The target is 8-oxo-dGTP diphosphatase, an enzyme that hydrolyzes an oxidized nucleotide, and the binder is a 75-residue miniprotein.

Target sequence: MAYTYKYPRPAVTADCIVITRESEPKVLLIRRGREPFKGGWAFPGGFMNMDETTEQCAIRELKEETGLQISNIQQIGAYSKVDRDPRGRTVTVAYLAIVDEPIAVTGQDDAAKAEWWTISDLPHLAFDHYDIIQDAIRTYKEIVK

Starting binder: RLFARLSPEALALLRRFYEAVARGAYGPAEYARDSEEGERMLDSMSEEDQDVYREAYIIVWNEAREELRRRLAQQ

A model of the two together, with the target as the first chain:
């Protein structure tokens, strides 16, 4: 359903960065099924619904796009650079989840594929996700020290 | 190698895209224009050529955003 507002408002999305607790850590990526960046790799995530928090959104989108049900996540930060999303003005809130090893995943909904990628050998990422993964790796290393 | 497979029309679109993103001037109007042009161009391509273009698009996006980061750091 479309909404009309008196004043301009950015959309809010949430993304979930799932990293494995391994000697060579992996991150969960989905292959996008729609524009922008159709066929490209990104974190699981999407637009926040009007009746949920960004944390709830991250958990919901992770399940919808990959089948993973992980609720123990922690916020990394908000990313609000004006040009991060070519569609329009968006702010995303990124969450980190740490798992011991790769869990079986299945690309679902608008995700054409879901795969674990070695953090040292990432594909080109959509949006500002390359910036986000650097912060996620830093936070990850602080936790698993 | 990847860009060598692209038509002059595709390269021109990607160049315009790079320039707008790199200077911080890429917004909804530019996206709408590029999406419309890109759809028409993709309709005339094989699936293989479409994949090449889509890969080039994300590479150009990332390179342009790196250039923008560099320019802002010089301010």
């Amino acid at each position: 359903m479309a909404y009309t507002y008196k004043y301009p408002r950015p959309a809010v999305t949430a993304d979930c960065i799932v990293i494995t607790r391994e000697s060579e850590p992996k991150v969960l990526l989905i292959r996008r099924g729609r524009e922008p960046f159709k066929g490209g790799w990104a974190f699981p995530g999407g637009f926040m619904n009007m009746d949920e928090t960004t944390e709830q959104c991250a958990i919901r989108e992770l399940k919808e796009e990959t089948g993973l049900q992980i609720s123990n996540i922690q916020q990394i930060g908000a990313y609000s650079k004006v040009d991060r999303d070519p569609r329009g003005r968006t702010v995303t809130v990124a969450y980190l989840a740490i798992v011991d090893e790769p869990i079986a995943v299945t690309g679902q909904d608008d995700a054409a594929k879901a795969e674990w990628w070695t953090i040292s050998d990432l594909p080109h990422l959509a949006f500002d996700h390359y910036d986000i993964i650097q912060d996620a790796i830093r936070t990850y290393k602080e936790i698993v020290k | 190698r990847l860009f060598a497979r692209l038509s002059p029309e595709a390269l021109a679109l990607l160049r315009r895209f790079y320039e707008a993103v790199a200077r911080g001037a890429y917004g909804p109007a530019e996206y709408a224009r590029d999406s419309e042009e890109g759809e028409r161009m993709l309709d005339s391509m094989s699936e293989e050529d479409q994949d090449v273009y889509r890969e080039a698009y994300i590479i150009v996006w990332n390179e342009a955003r790196e250039e923008l980061r560099r320019r802002l750091a010089q301010q």

The site consists mostly of target loops: E35 to K38, the region from K81 to G88, and H124 to D128, with D131 on an adjoining helix. The binder faces it mainly with its third helix. All structures here are modeled, so every effect on binding is a prediction.

## Mutant 1: positions 57 and 62

Changing Y to D at position 57 and N to D at position 62, both in helix 3, greatly reduces predicted binding relative to the starting design. Y57 lies against target F37, and N62 hydrogen-bonds to the backbone of target L125. The mutant cannot be placed reliably. Burying carboxylates here may be costly, but their effects cannot be separated.

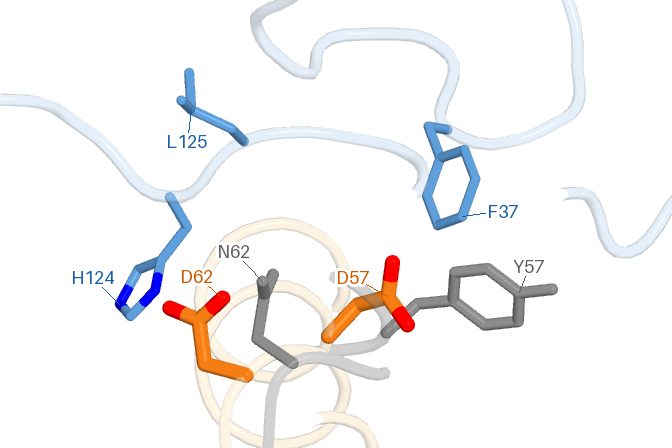
Y to D at position 57 and N to D at position 62, overlaid on the earlier pose near target F37, H124 and L125, with old side chains gray, new ones orange and target residues blue. In every panel, a dashed line is a polar contact in that particular model; a bond that most other predictions lack is treated as absent in the text.

## Mutant 2: position 65

R to W at position 65 is computed to be strongly unfavorable. The helix 3 arginine rests against target D128 and forms a salt bridge with D131. Tryptophan cannot supply that charge, and in this background no dependable binding geometry emerges.

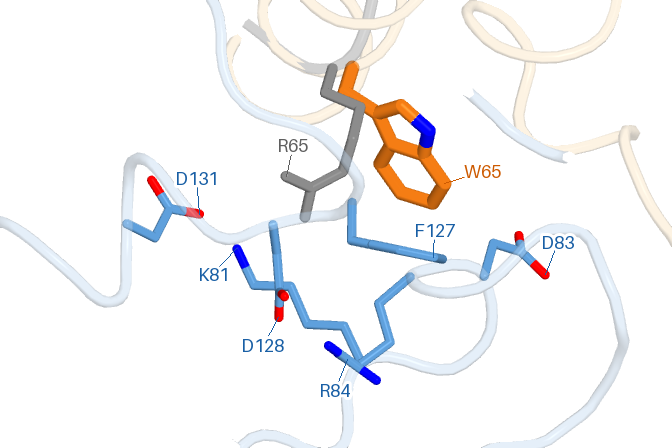
R to W at position 65, near target D128 and D131.

## Mutant 3: positions 68 and 69

With L to G at position 68 and R to I at position 69, predicted binding is essentially unchanged, and the starting design remains the current lead. Further along helix 3, L68 only grazes target D83, and glycine makes no lasting contact. I69 gives up both a salt bridge to target D131 and a repulsion from K81, while binder R65 now sits near K81. Gains and losses may cancel.

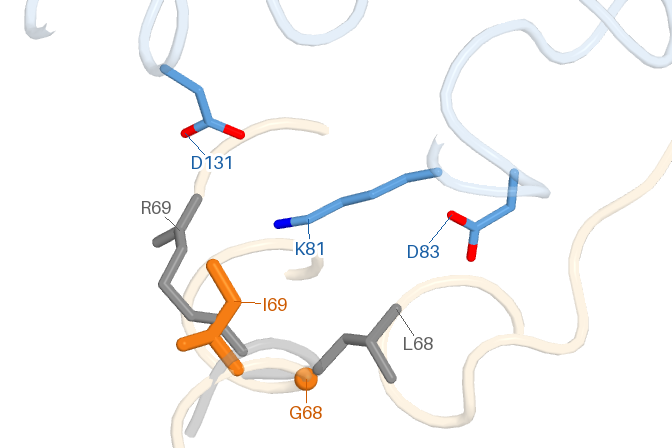
L to G at position 68 and R to I at position 69, near target K81, D83 and D131.

## Mutant 4: position 57

Y to F at position 57 is expected to help, and this mutant becomes the current lead. Either ring lies against target F37, and binder P28 gains contact with target R87. Removing the hydroxyl may suit the nonpolar neighbor.

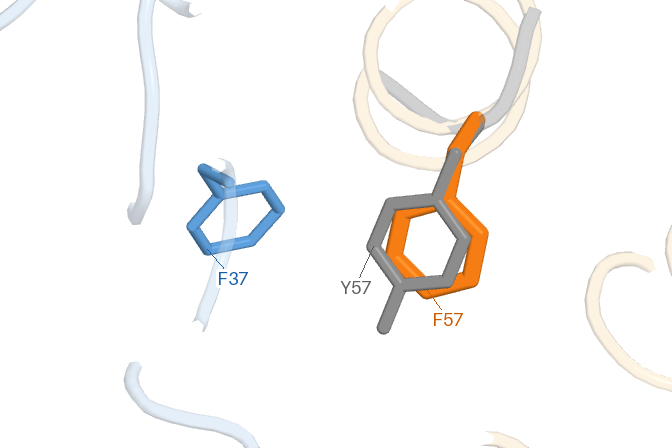
Y to F at position 57, beside target F37.

## Mutant 5: positions 24 and 58

Together, G to Y at position 24 and I to P at position 58 sharply reduce predicted binding. G24, in a binder loop, brushes target D83, while I58 nestles against target F37 and H124. The mutant's placement is uncertain. Proline probably disrupts helix 3, though the loop mutation could also contribute.

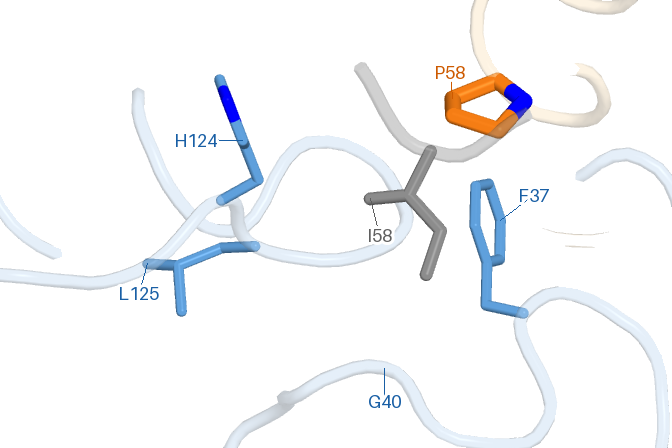
I to P at position 58, near target F37 and H124.

## Mutant 6: position 68

For L to K at position 68, predicted binding is improved, so the lysine is carried forward. Leucine's marginal contact with target D83 becomes a salt bridge, and binder Y31 gains a hydrogen bond to target E35. A positive charge appears to make better use of the nearby acid.

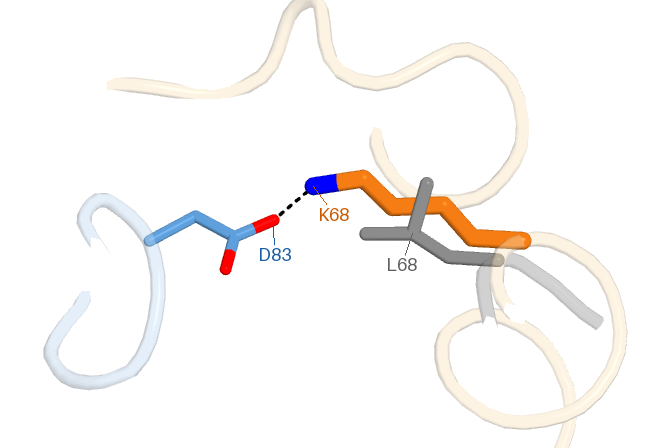
L to K at position 68, beside target D83.

## Mutant 7: position 54

R to K at position 54 is expected to hurt. This helix 3 arginine forms a salt bridge with target E35 and leans on K38 despite their like charges. Lysine loses the bridge and scarcely reaches K38, and a new bridge from binder D51 to target R31 does not compensate. Arginine's reach and broad charged group seem to matter.

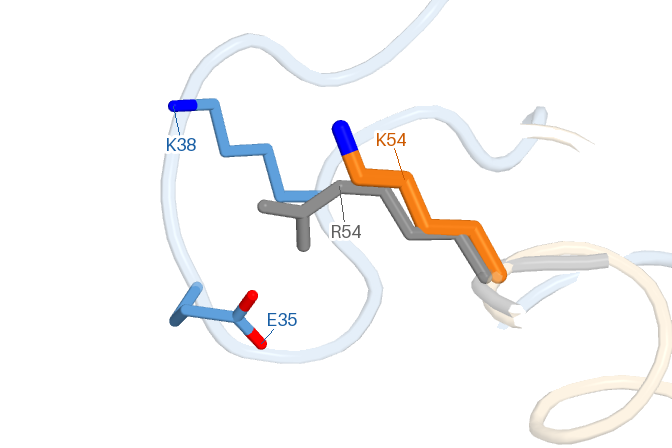
R to K at position 54, near target E35 and K38.

## Mutant 8: position 61

Substituting W to F at position 61 greatly reduces predicted binding. Both rings, midway along helix 3, touch target F37, R84, P86 and F127, but only tryptophan can donate a hydrogen bond to the F127 backbone. Binder R65 gains a salt bridge to target D83, while P28 loses target R87. The missing hydrogen bond and smaller ring are the likely causes.

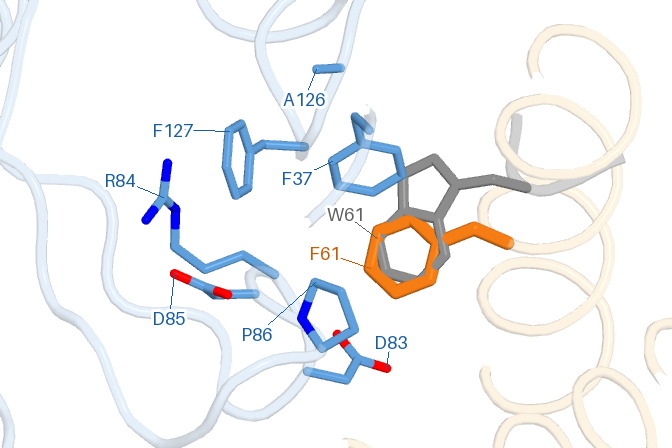
W to F at position 61, among target F37, R84, P86 and F127.

## Mutant 9: position 58

I to F at position 58 is computed to be highly unfavorable. Isoleucine fits against target F37, G40 and H124, whereas the phenylalanine mutant finds no convincing placement. The space may be too tight for a ring.

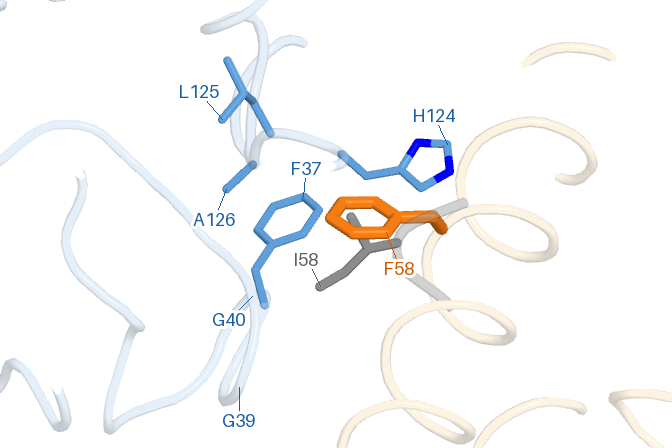
I to F at position 58, near target F37, G40 and H124.

## Mutant 10: position 57

With F to Q at position 57, predicted binding is reduced. Glutamine does not maintain contact with target F37, and the links from binder P28 to target R87 and binder Y31 to target E35 disappear. A nonpolar ring apparently suits this position better than a polar chain.

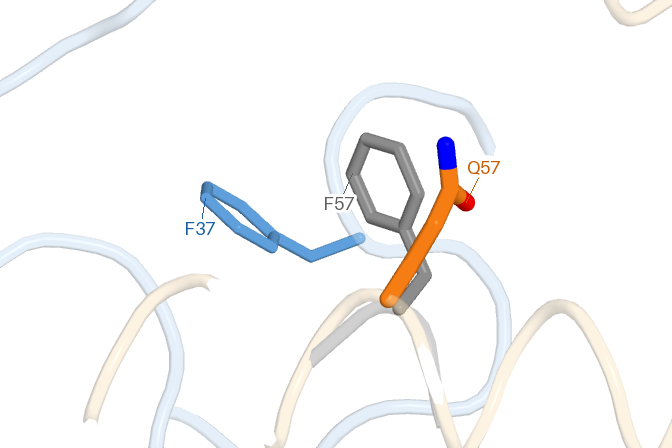
F to Q at position 57, beside target F37.

## Mutant 11: positions 61 and 69

Combining W to M at position 61 with R to N at position 69 is expected to hurt badly, and the mutant has no trustworthy placement. Methionine cannot reproduce tryptophan's hydrogen bond to target F127, nor asparagine the salt bridge to target D131. Mutant 8 makes position 61 the likelier cause, without settling the question.

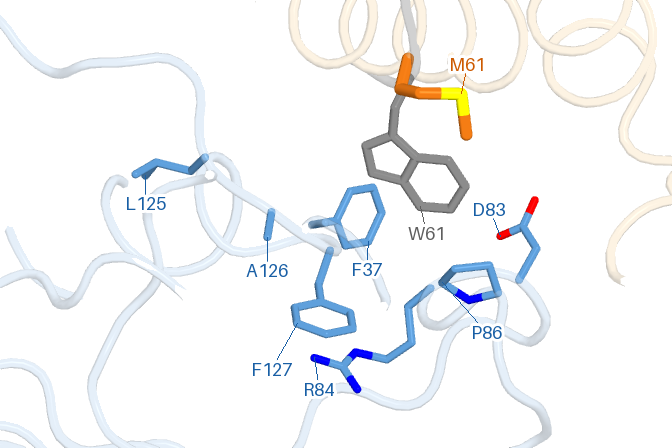
W to M at position 61, overlaid on the earlier pose near target F37, R84, P86 and F127.

## Mutant 12: position 58

I to Y at position 58 causes a large drop in predicted binding. Tyrosine keeps target F37 and H124 and hydrogen-bonds to the backbone of L125 and A126, but the binder shifts. New contacts form at target E35 and K38, while binder P28 loses target R87 and binder Y31 loses target P86 and its bond to E35. The ring seems to fit only by displacing other parts of the interface.

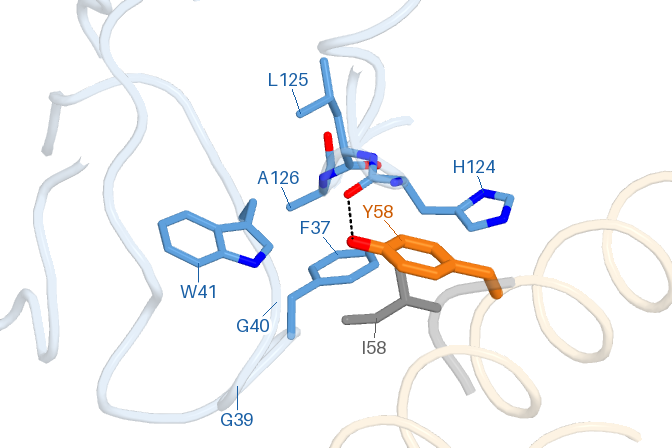
I to Y at position 58, near target F37, H124, L125 and A126.

## Mutant 13: positions 64 and 65

The pair A to G at position 64 and R to W at position 65 is computed to be favorable, and both enter the current lead. Neither residue at position 64 holds a target contact. W65 trades arginine's contacts with target D128 and D131, and its repulsion from K81, for a place against K81, D83 and R84. Binder N62 gains target H124, although binder F57 loses target F37 and binder Y31 loses its bond to target E35.

The same tryptophan is strongly unfavorable in mutant 2, which lacks F57, G64 and K68. Its predicted effect may depend on these neighbors, and neither new mutation can take sole credit.

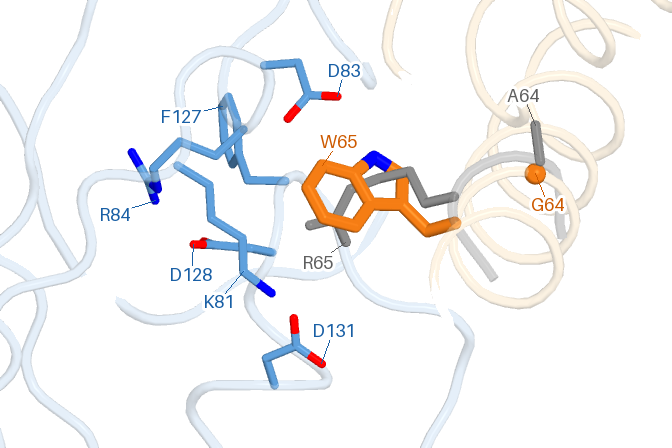
A to G at position 64 and R to W at position 65, near target K81, D83 and R84.

## Mutant 14: positions 54 and 58

Making R to Y at position 54 alongside I to L at position 58 reduces predicted binding severely. Y54 still touches target K38 but loses the E35 salt bridge. L58 extends its contacts to target G40, L125 and A126, and binder F57 regains target F37, while binder W61 loses target P86. The lost bridge is a plausible cause, as in mutant 7, but leucine may share the blame.

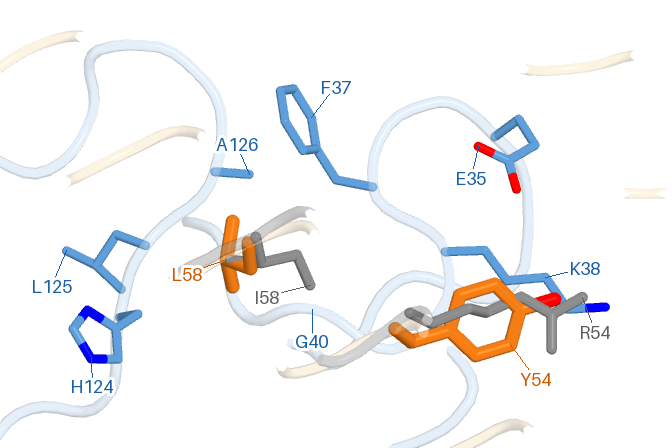
R to Y at position 54 and I to L at position 58, near target E35, F37, K38 and H124.

## Mutant 15: position 31

Y to L at position 31, in helix 2, is expected to hurt. Both side chains touch target P36, P86 and R87. Elsewhere, binder D51 pairs with target R31, binder N62 loses target H124, and binder R69 approaches the like charge of target K81. A flat ring may cover the prolines better.

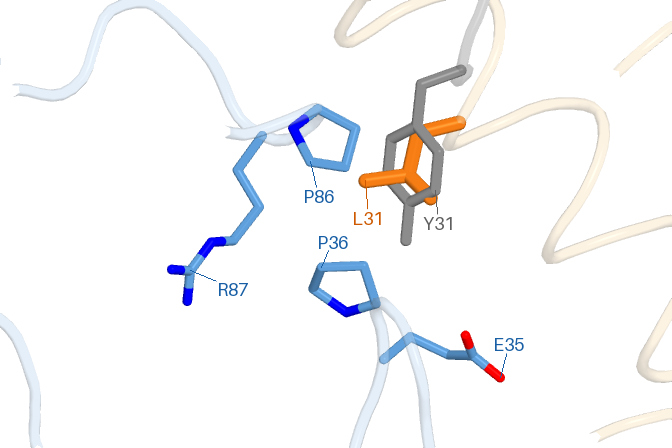
Y to L at position 31, near target P36, P86 and R87.

## Mutant 16: position 28

P to M at position 28, also in helix 2, is computed to be very unfavorable. Methionine keeps proline's contact with target R87 and adds G88, so the contacts do not explain the result. Proline's rigidity may help shape the binder.

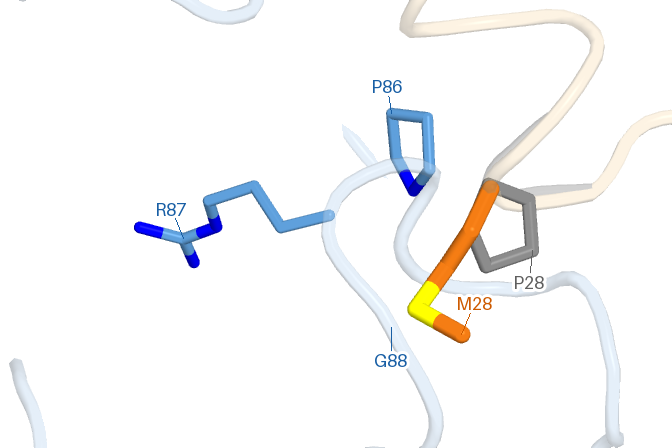
P to M at position 28, near target R87 and G88.

## Mutant 17: position 69

After R to K at position 69, predicted binding is improved, and the lysine is kept. It preserves the salt bridge to target D131 and lies more snugly against that residue. Binder W65 gains contact with target D128 and a hydrogen bond to D131, which may outweigh binder E66 nearing that acid and binder W61 losing target P86.

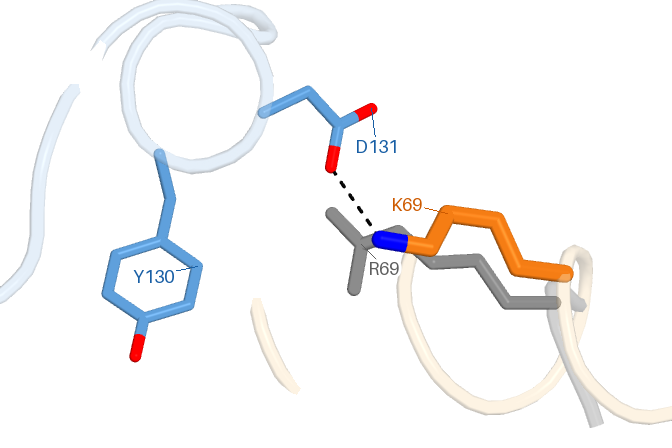
R to K at position 69, near target Y130 and D131.

## What the target wants

Mutant 17 is the best design overall. It carries F57, G64, W65, K68 and K69, and its predicted binding is greatly improved over the start, with a confidently modeled interface.

Final binder: RLFARLSPEALALLRRFYEAVARGAYGPAEYARDSEEGERMLDSMSEEDQDVYREAFIIVWNEGWEEKKRRLAQQ

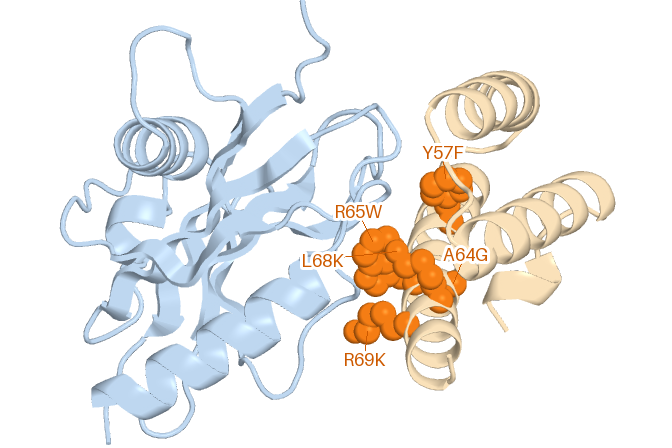
The whole final complex, with the target pale blue, the binder pale orange and side chains that differ from the start as orange spheres.

The predictions favor a nonpolar center on binder helix 3: compact I58 against target F37 and H124, and W61 supplying both a large ring and a hydrogen bond to the target F127 backbone. Binder N62 retains its backbone bond to target L125. Position 57 prefers phenylalanine, although its contact with target F37 does not persist. On helix 2, P28 and Y31 are favored against the target surface formed by P36, P86 and R87.

Around this center, the models favor positive side chains facing the target's acids: R54 at E35, K68 at D83 and K69 at D131. Arginine and lysine are not interchangeable, since positions 54 and 69 prefer opposite choices. Binder W65 is favored only as tested, alongside F57, G64 and K68.

The predictions argue against aromatic rings at position 58, polar residues at 57, smaller side chains at 61, and replacing P28, Y31 or R54. Extra contacts alone do not guarantee better predicted binding.